User: The target is the Rho-binding antiterminator from Serratia proteamaculans, and the binder is a nanobody.

Target sequence: MNRYQPINCDLHDFLEIACLYGYRLDVELVNGQRFQATALTIQTLANEGEFIYFDNQQVCRLDHLSAITPKERDALFGRIALTE

Starting nanobody: QVQLQESGGGLVQTGGSLRLSCKASGRTDSITFTAWSRQAPGKQREFVASIGKKSGSTYYSGSVKGRFTVSRDNAKETVYLQMNDLKPEDSAVYYCAAIELRSDPGYITPEEYWGRGTQVTVSS

The predicted pose of the binder on its target:
Amino acid sequence: MNRYQPINCDLHDFLEIACLYGYRLDVELVNGQRFQATALTIQTLANEGEFIYFDNQQVCRLDHLSAITPKERDALFGRIALTE
Amino acid sequence: QVQLQESGGGLVQTGGSLRLSCKASGRTDSITFTAWSRQAPGKQREFVASIGKKSGSTYYSGSVKGRFTVSRDNAKETVYLQMNDLKPEDSAVYYCAAIELRSDPGYITPEEYWGRGTQVTVSS
Repeated sequence: MNRYQPINCDLHDFLEIACLYGYRLDVELVNGQRFQATALTIQTLANEGEFIYFDNQQVCRLDHLSAITPKERDALFGRIALTE
Repeated sequence: QVQLQESGGGLVQTGGSLRLSCKASGRTDSITFTAWSRQAPGKQREFVASIGKKSGSTYYSGSVKGRFTVSRDNAKETVYLQMNDLKPEDSAVYYCAAIELRSDPGYITPEEYWGRGTQVTVSS
């Protein structure tokens, strides 16, 4: 079980905005999985890390995200790569 | 309050280049990122490119990737959009926007600041 590695502050802010606006995201995970879902909220769990919750019942620790892409044409950002 | 002013638009032939500037003034220390969007007549505004305030990471729509470059000069509080290999479909009013996450007691609110836009026209 890998220890949570906090993500870059800019990247965290992009995720926060996605949740606040309710963006539908194309989500890419570091394990190669992909799905589309609406971002709902981010929660920090003590000693576990930070997690993003989606409307498809997916819950992802933030450092397991490889990229996110809002599907809305007028979204305020495009594809964000969370792994360098 | 943050105020944004775009400049650098104009008329250019297909294949040409333009550089847009977005100068920010006011209280800019809480800006999370800056984005370029564009709107052609009769069409919905669409995302073009963005740059994160802290990381400087850049992001592009598929239609401009490889042709446009966004960059930032923090000393001048200015974000640039270098547009190369311009095409007629790039013609639009280009807007810059700055996004702030405002922290109030009990909640966080996104705040958008928009410039007035600059016209880019690409002729055949």

What is the site like?

Model: The target offers a helix bearing acidic Asp10, Asp13 and Glu16 alongside hydrophobic Phe14, Ile17, Leu20 and Tyr21, plus a loop from Arg73 to Ile80. All structures and binding effects here are computed from modelled interfaces, not measured. Numbering runs sequentially along each chain, without an antibody scheme.

User: Is the nanobody's Phe33 to Met mutant expected to keep, gain or lose binding?

Model: It is expected to keep it, so the starting design remains the running best. In CDR1, Phe33 lies against the target's Phe14, Ile17, Leu76 and Phe77. Met retains all but Phe77, suggesting that a flexible nonpolar chain can replace the ring.

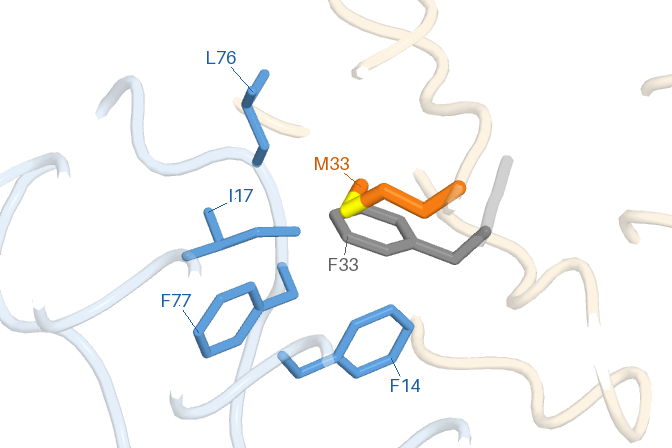
Phe33 to Met, with the old side chain gray, the new one orange, and target Phe14, Ile17, Leu76 and Phe77 blue. Here and below, any dashes link polar atoms that lie close in one sampled model; a bond that most other predictions lack is treated as absent in the text.

User: Verdict on Ile99 to Tyr?

Model: Strongly detrimental, by prediction. Ile99 in CDR3 rests on the target's Ile17 and Leu76, while the mutant has no reliable placement. The larger ring probably does not fit.

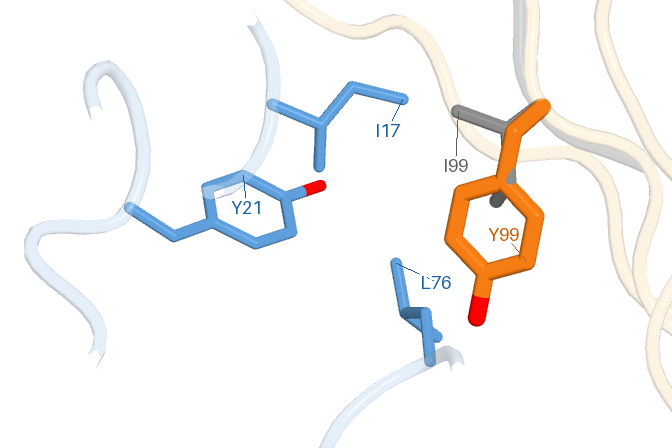
Ile99 to Tyr, overlaid on the earlier pose, with target Ile17, Tyr21 and Leu76.

User: Can Thr32 to Val with Ser57 to Pro out-bind the running best?

Model: Yes, it is predicted to, and both edits carry forward. Val32 in CDR1 touches the target's Asp13, as Thr did. In CDR2, Pro57 meets target Asp10, where Ser had no lasting contact. The binder's Lys54 also gains a salt bridge to target Asp13, and its Ser55 a hydrogen bond to target Asn8. Proline may steady the loop, but neither edit can be credited alone.

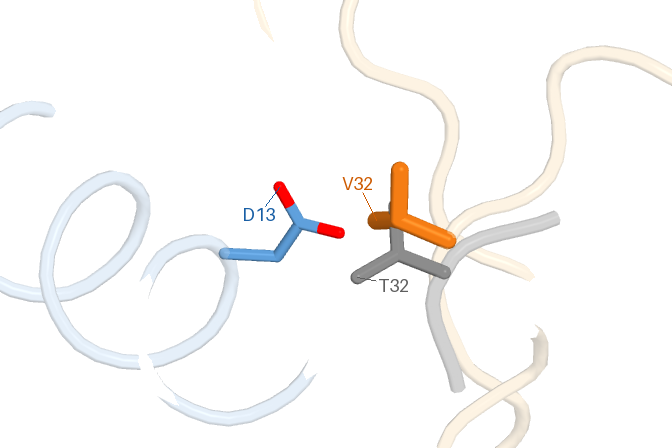
Thr32 to Val, with target Asp13.

User: How does Gly52 to Arg stack up against the running best?

Model: Far behind in predicted binding. Gly52 in CDR2 just grazes the target's Asp10 and Phe14, and with Arg no convincing complex emerges. There may be no room for a long side chain.

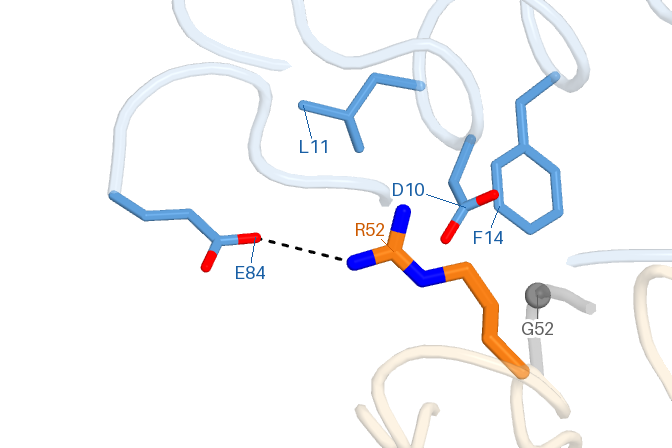
Gly52 to Arg, with target Asp10, Leu11, Phe14 and Glu84.

User: Should Ala35 to Asp with Ser50 to Trp keep, gain or lose binding?

Model: A large loss is predicted. Ala35 in CDR1 brushes the target's Leu76, and Ser50 in CDR2 brushes its Phe14, Leu76 and Phe77. The mutant cannot be placed with confidence. A buried charge, excess bulk or both could be responsible.

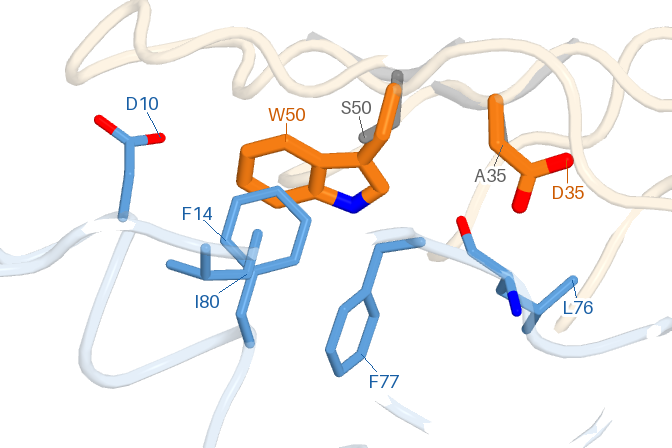
Ala35 to Asp and Ser50 to Trp, overlaid on the earlier pose, with target Phe14, Leu76 and Phe77.

User: Verdict on Glu112 to Thr?

Model: Predicted to be very detrimental. Glu112 in CDR3 hydrogen-bonds to the target's Tyr21 and lies against both that ring and Leu76. Thr keeps the bond but loses the packing, so Glu's longer chain seems to matter.

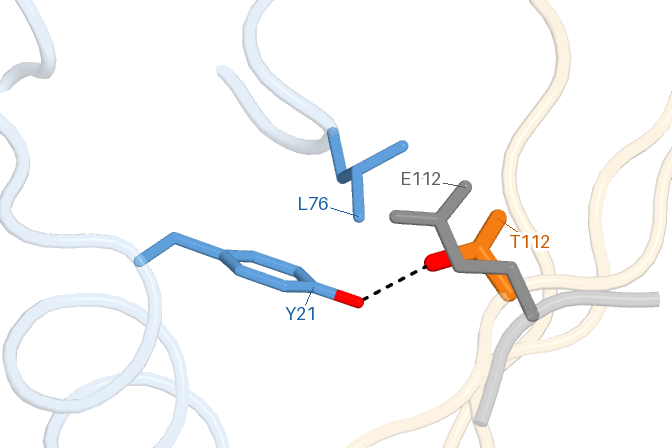
Glu112 to Thr, with target Tyr21 and Leu76.

User: Can Ser55 to Asn out-bind the running best?

Model: No, it is predicted to fall far short. Ser55 in CDR2 hydrogen-bonds to the target's Asn8 and Asp10, engaging the latter through its backbone too. Asn yields no dependable pose, perhaps because this network needs a small hydroxyl side chain.

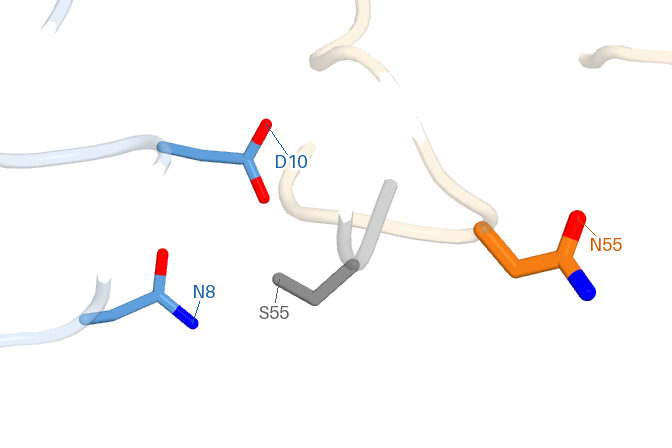
Ser55 to Asn, overlaid on the earlier pose, with target Asn8 and Asp10.

User: How does Gly52 to Trp compare with the running best?

Model: Far behind, as modelled. Glycine's light touch on the target's Asp10 and Phe14 gives way to an uncertain placement. Since Arg and Trp both fare badly, size is the likely problem.

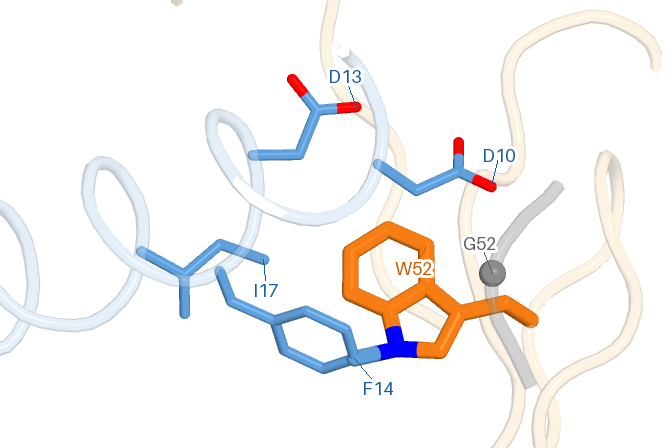
Gly52 to Trp, with target Asp10, Asp13, Phe14 and Ile17.

User: Is Phe33 to Gln likely to keep, gain or lose binding?

Model: It is expected to lose binding. Gln still touches the target's Phe14 and Ile17, but trades packing against Leu76 for a hydrogen bond to that residue's backbone. With Met tolerated, this patch appears to prefer a nonpolar partner.

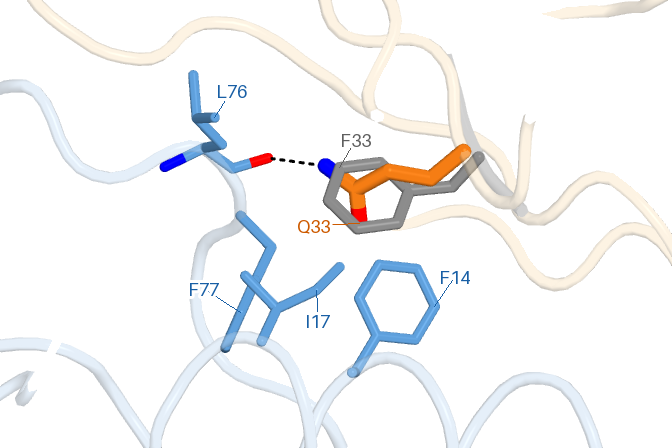
Phe33 to Gln, with target Phe14, Ile17, Leu76 and Phe77.

User: Verdict on Ser103 to Arg?

Model: Beneficial in the prediction, and it joins the running best. Ser103 in CDR3 has no consistent partner, whereas Arg forms salt bridges with the target's Asp13 and Glu16. Reaching this acidic patch with a polar group probably explains the gain.

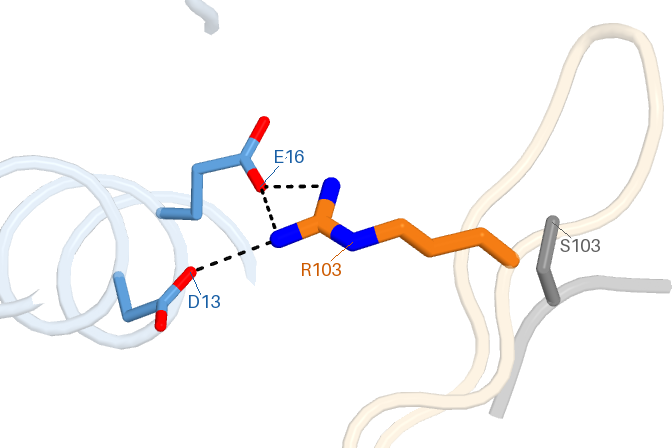
Ser103 to Arg, with target Asp13 and Glu16.

User: Can Arg103 to Tyr with Glu112 to Tyr out-bind that design?

Model: No, its computed binding falls far short. Arg103 pairs with the target's Asp13 and Glu16, and the binder's Glu112 sits against target Tyr21 and Leu76. The double mutant has no trustworthy pose, and this result alone cannot divide the blame.

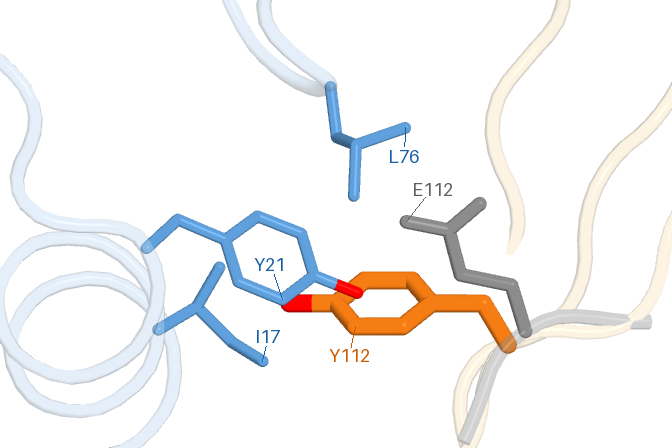
Glu112 to Tyr, overlaid on the earlier pose, with target Ile17, Tyr21 and Leu76.

User: How does Pro57 to Arg with Leu101 to Val stack up?

Model: Far behind the running best, by prediction. Pro57 rests on the target's Asp10, which Arg only skims, while Val101 in CDR3 keeps Leu's contact with target Ile17. Backbone hydrogen bonds also vanish, from binder Phe47 to target Arg73 and from binder Lys53 to target Asp10. The interface may shift, through either edit or both.

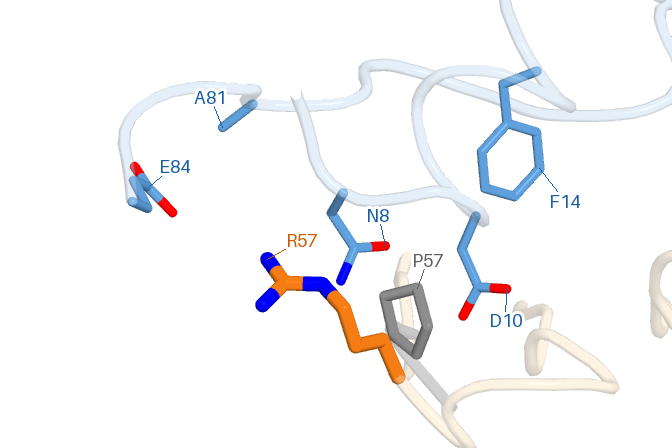
Pro57 to Arg, with target Asn8, Asp10, Ala81 and Glu84.

User: Should Tyr59 to Asp keep, gain or lose binding?

Model: A loss is expected. Tyr59 in CDR2 covers the target's Leu11, Phe14 and Ile80. Asp hydrogen-bonds to the target backbone at Gly78 and Arg79 but leaves Leu11 and Phe14. The new bonds apparently do not repay the lost hydrophobic contact.

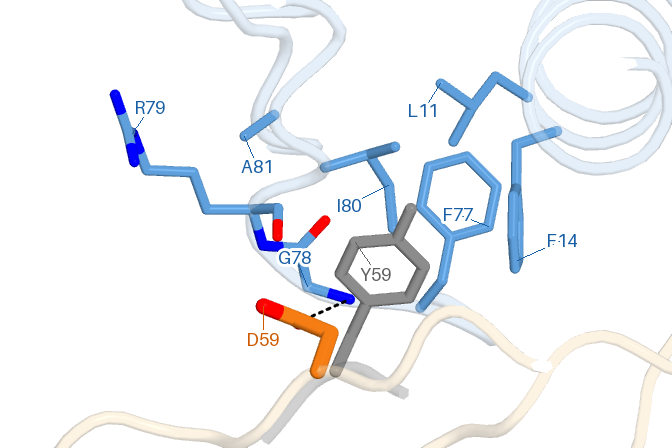
Tyr59 to Asp, with target Leu11, Phe14, Gly78, Arg79 and Ile80.

User: Verdict on Tyr59 to Met?

Model: Predicted to be beneficial, so it carries forward. Met gives up the target's Leu11, keeps Phe14 and Ile80, and adds Phe77, Gly78 and Arg79. A flexible nonpolar chain seems to follow this loop better than a rigid ring. The binder's Arg45 also gains a salt bridge to target Asp74.

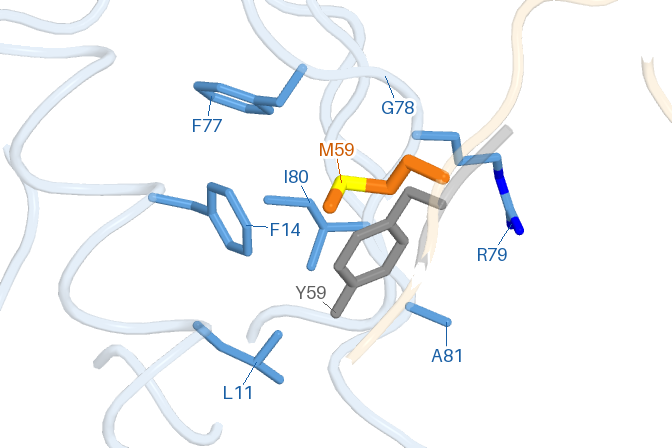
Tyr59 to Met, with target Phe14, Phe77, Gly78, Arg79 and Ile80.

User: Can Gly56 to Phe out-bind the running best?

Model: No, it falls short in the prediction. Gly56 in CDR2 scarcely meets the target's Asp10, while Phe reaches its Leu11. However, the binder's Lys53 and Lys54 lose their backbone bonds to target Asp10, and Lys54 its salt bridge to target Asp13. Glycine may permit the loop shape these bonds need.

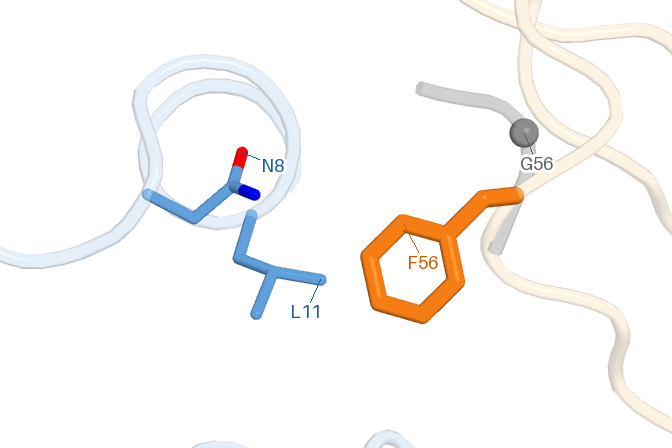
Gly56 to Phe, with target Asn8 and Leu11.

User: How does Arg103 to Tyr alone compare with the running best?

Model: Roughly level in predicted binding, so Arg stays. A hydrogen bond replaces the salt bridge to the target's Asp13, suggesting that reach matters more than charge. It also points to Glu112 to Tyr as the trouble in the earlier pair, although binder position 59 has since changed.

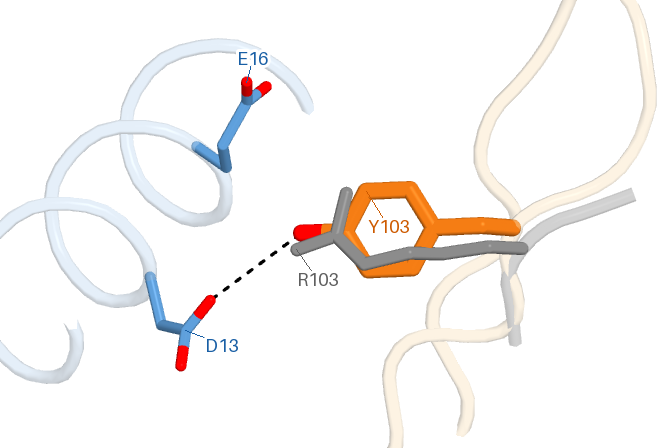
Arg103 to Tyr, with target Asp13 and Glu16.

User: Is Leu101 to Trp expected to keep, gain or lose binding?

Model: It is expected to lose binding. Leu101 touches the target's Asp13 and Ile17. Trp adds contact with target Glu16 and Leu20 and a hydrogen bond to Asp13. Yet binder Ile99 loses target Ile17, and binder Arg103 its salt bridge, so the big ring seems to displace useful neighbours.

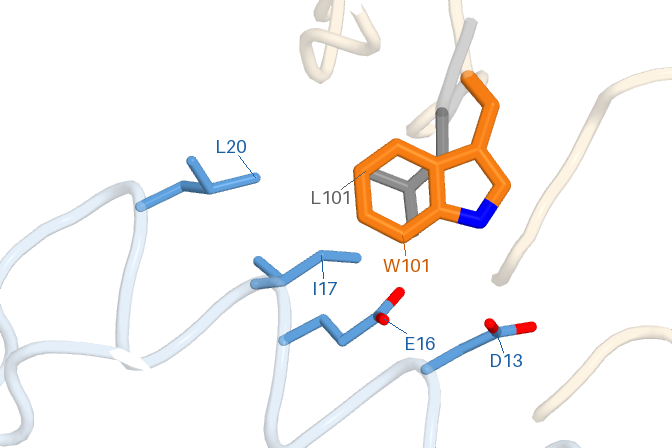
Leu101 to Trp, with target Asp13, Glu16, Ile17 and Leu20.

User: Which design is best overall?

Model: The one combining Thr32 to Val, Ser57 to Pro, Tyr59 to Met and Ser103 to Arg. It is predicted to bind far better than the start, with a confidently modelled interface.

Final sequence: QVQLQESGGGLVQTGGSLRLSCKASGRTDSIVFTAWSRQAPGKQREFVASIGKKSGPTMYSGSVKGRFTVSRDNAKETVYLQMNDLKPEDSAVYYCAAIELRRDPGYITPEEYWGRGTQVTVSS

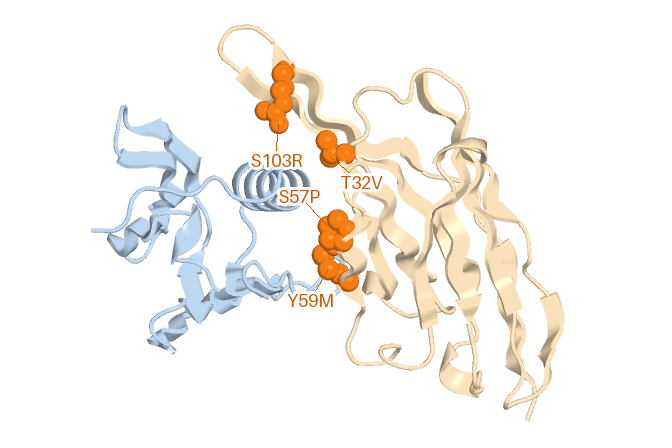
The final complex, with the target pale blue, the binder pale orange and the changed side chains as orange spheres.

User: What does this target want from a binder?

Model: The predictions favor nonpolar side chains of fitting size over the target's Phe14, Ile17 and Leu76 to Ile80. On the binder, that means Phe or Met at 33, Met at 59, Ile at 99 and Leu at 101, with Glu112 both bonding to and lying against target Tyr21. The binder's framework residues Arg45, Glu46, Phe47 and Trp114 also meet the target loop, though no edit tests them.

On the acidic side, they favor a compact CDR2, with Gly52, Ser55, Gly56 and Pro57, that hydrogen-bonds to the target's Asp10, plus a long hydrogen-bond donor such as Arg or Tyr at binder position 103 to reach target Asp13.

They disfavor extra bulk at binder positions 52, 55, 56, 99 and 101, Gln at 33, Asp at 59 and the shorter Thr at 112. New contacts are not expected to help when they cost the packing and backbone bonds that already hold the interface together.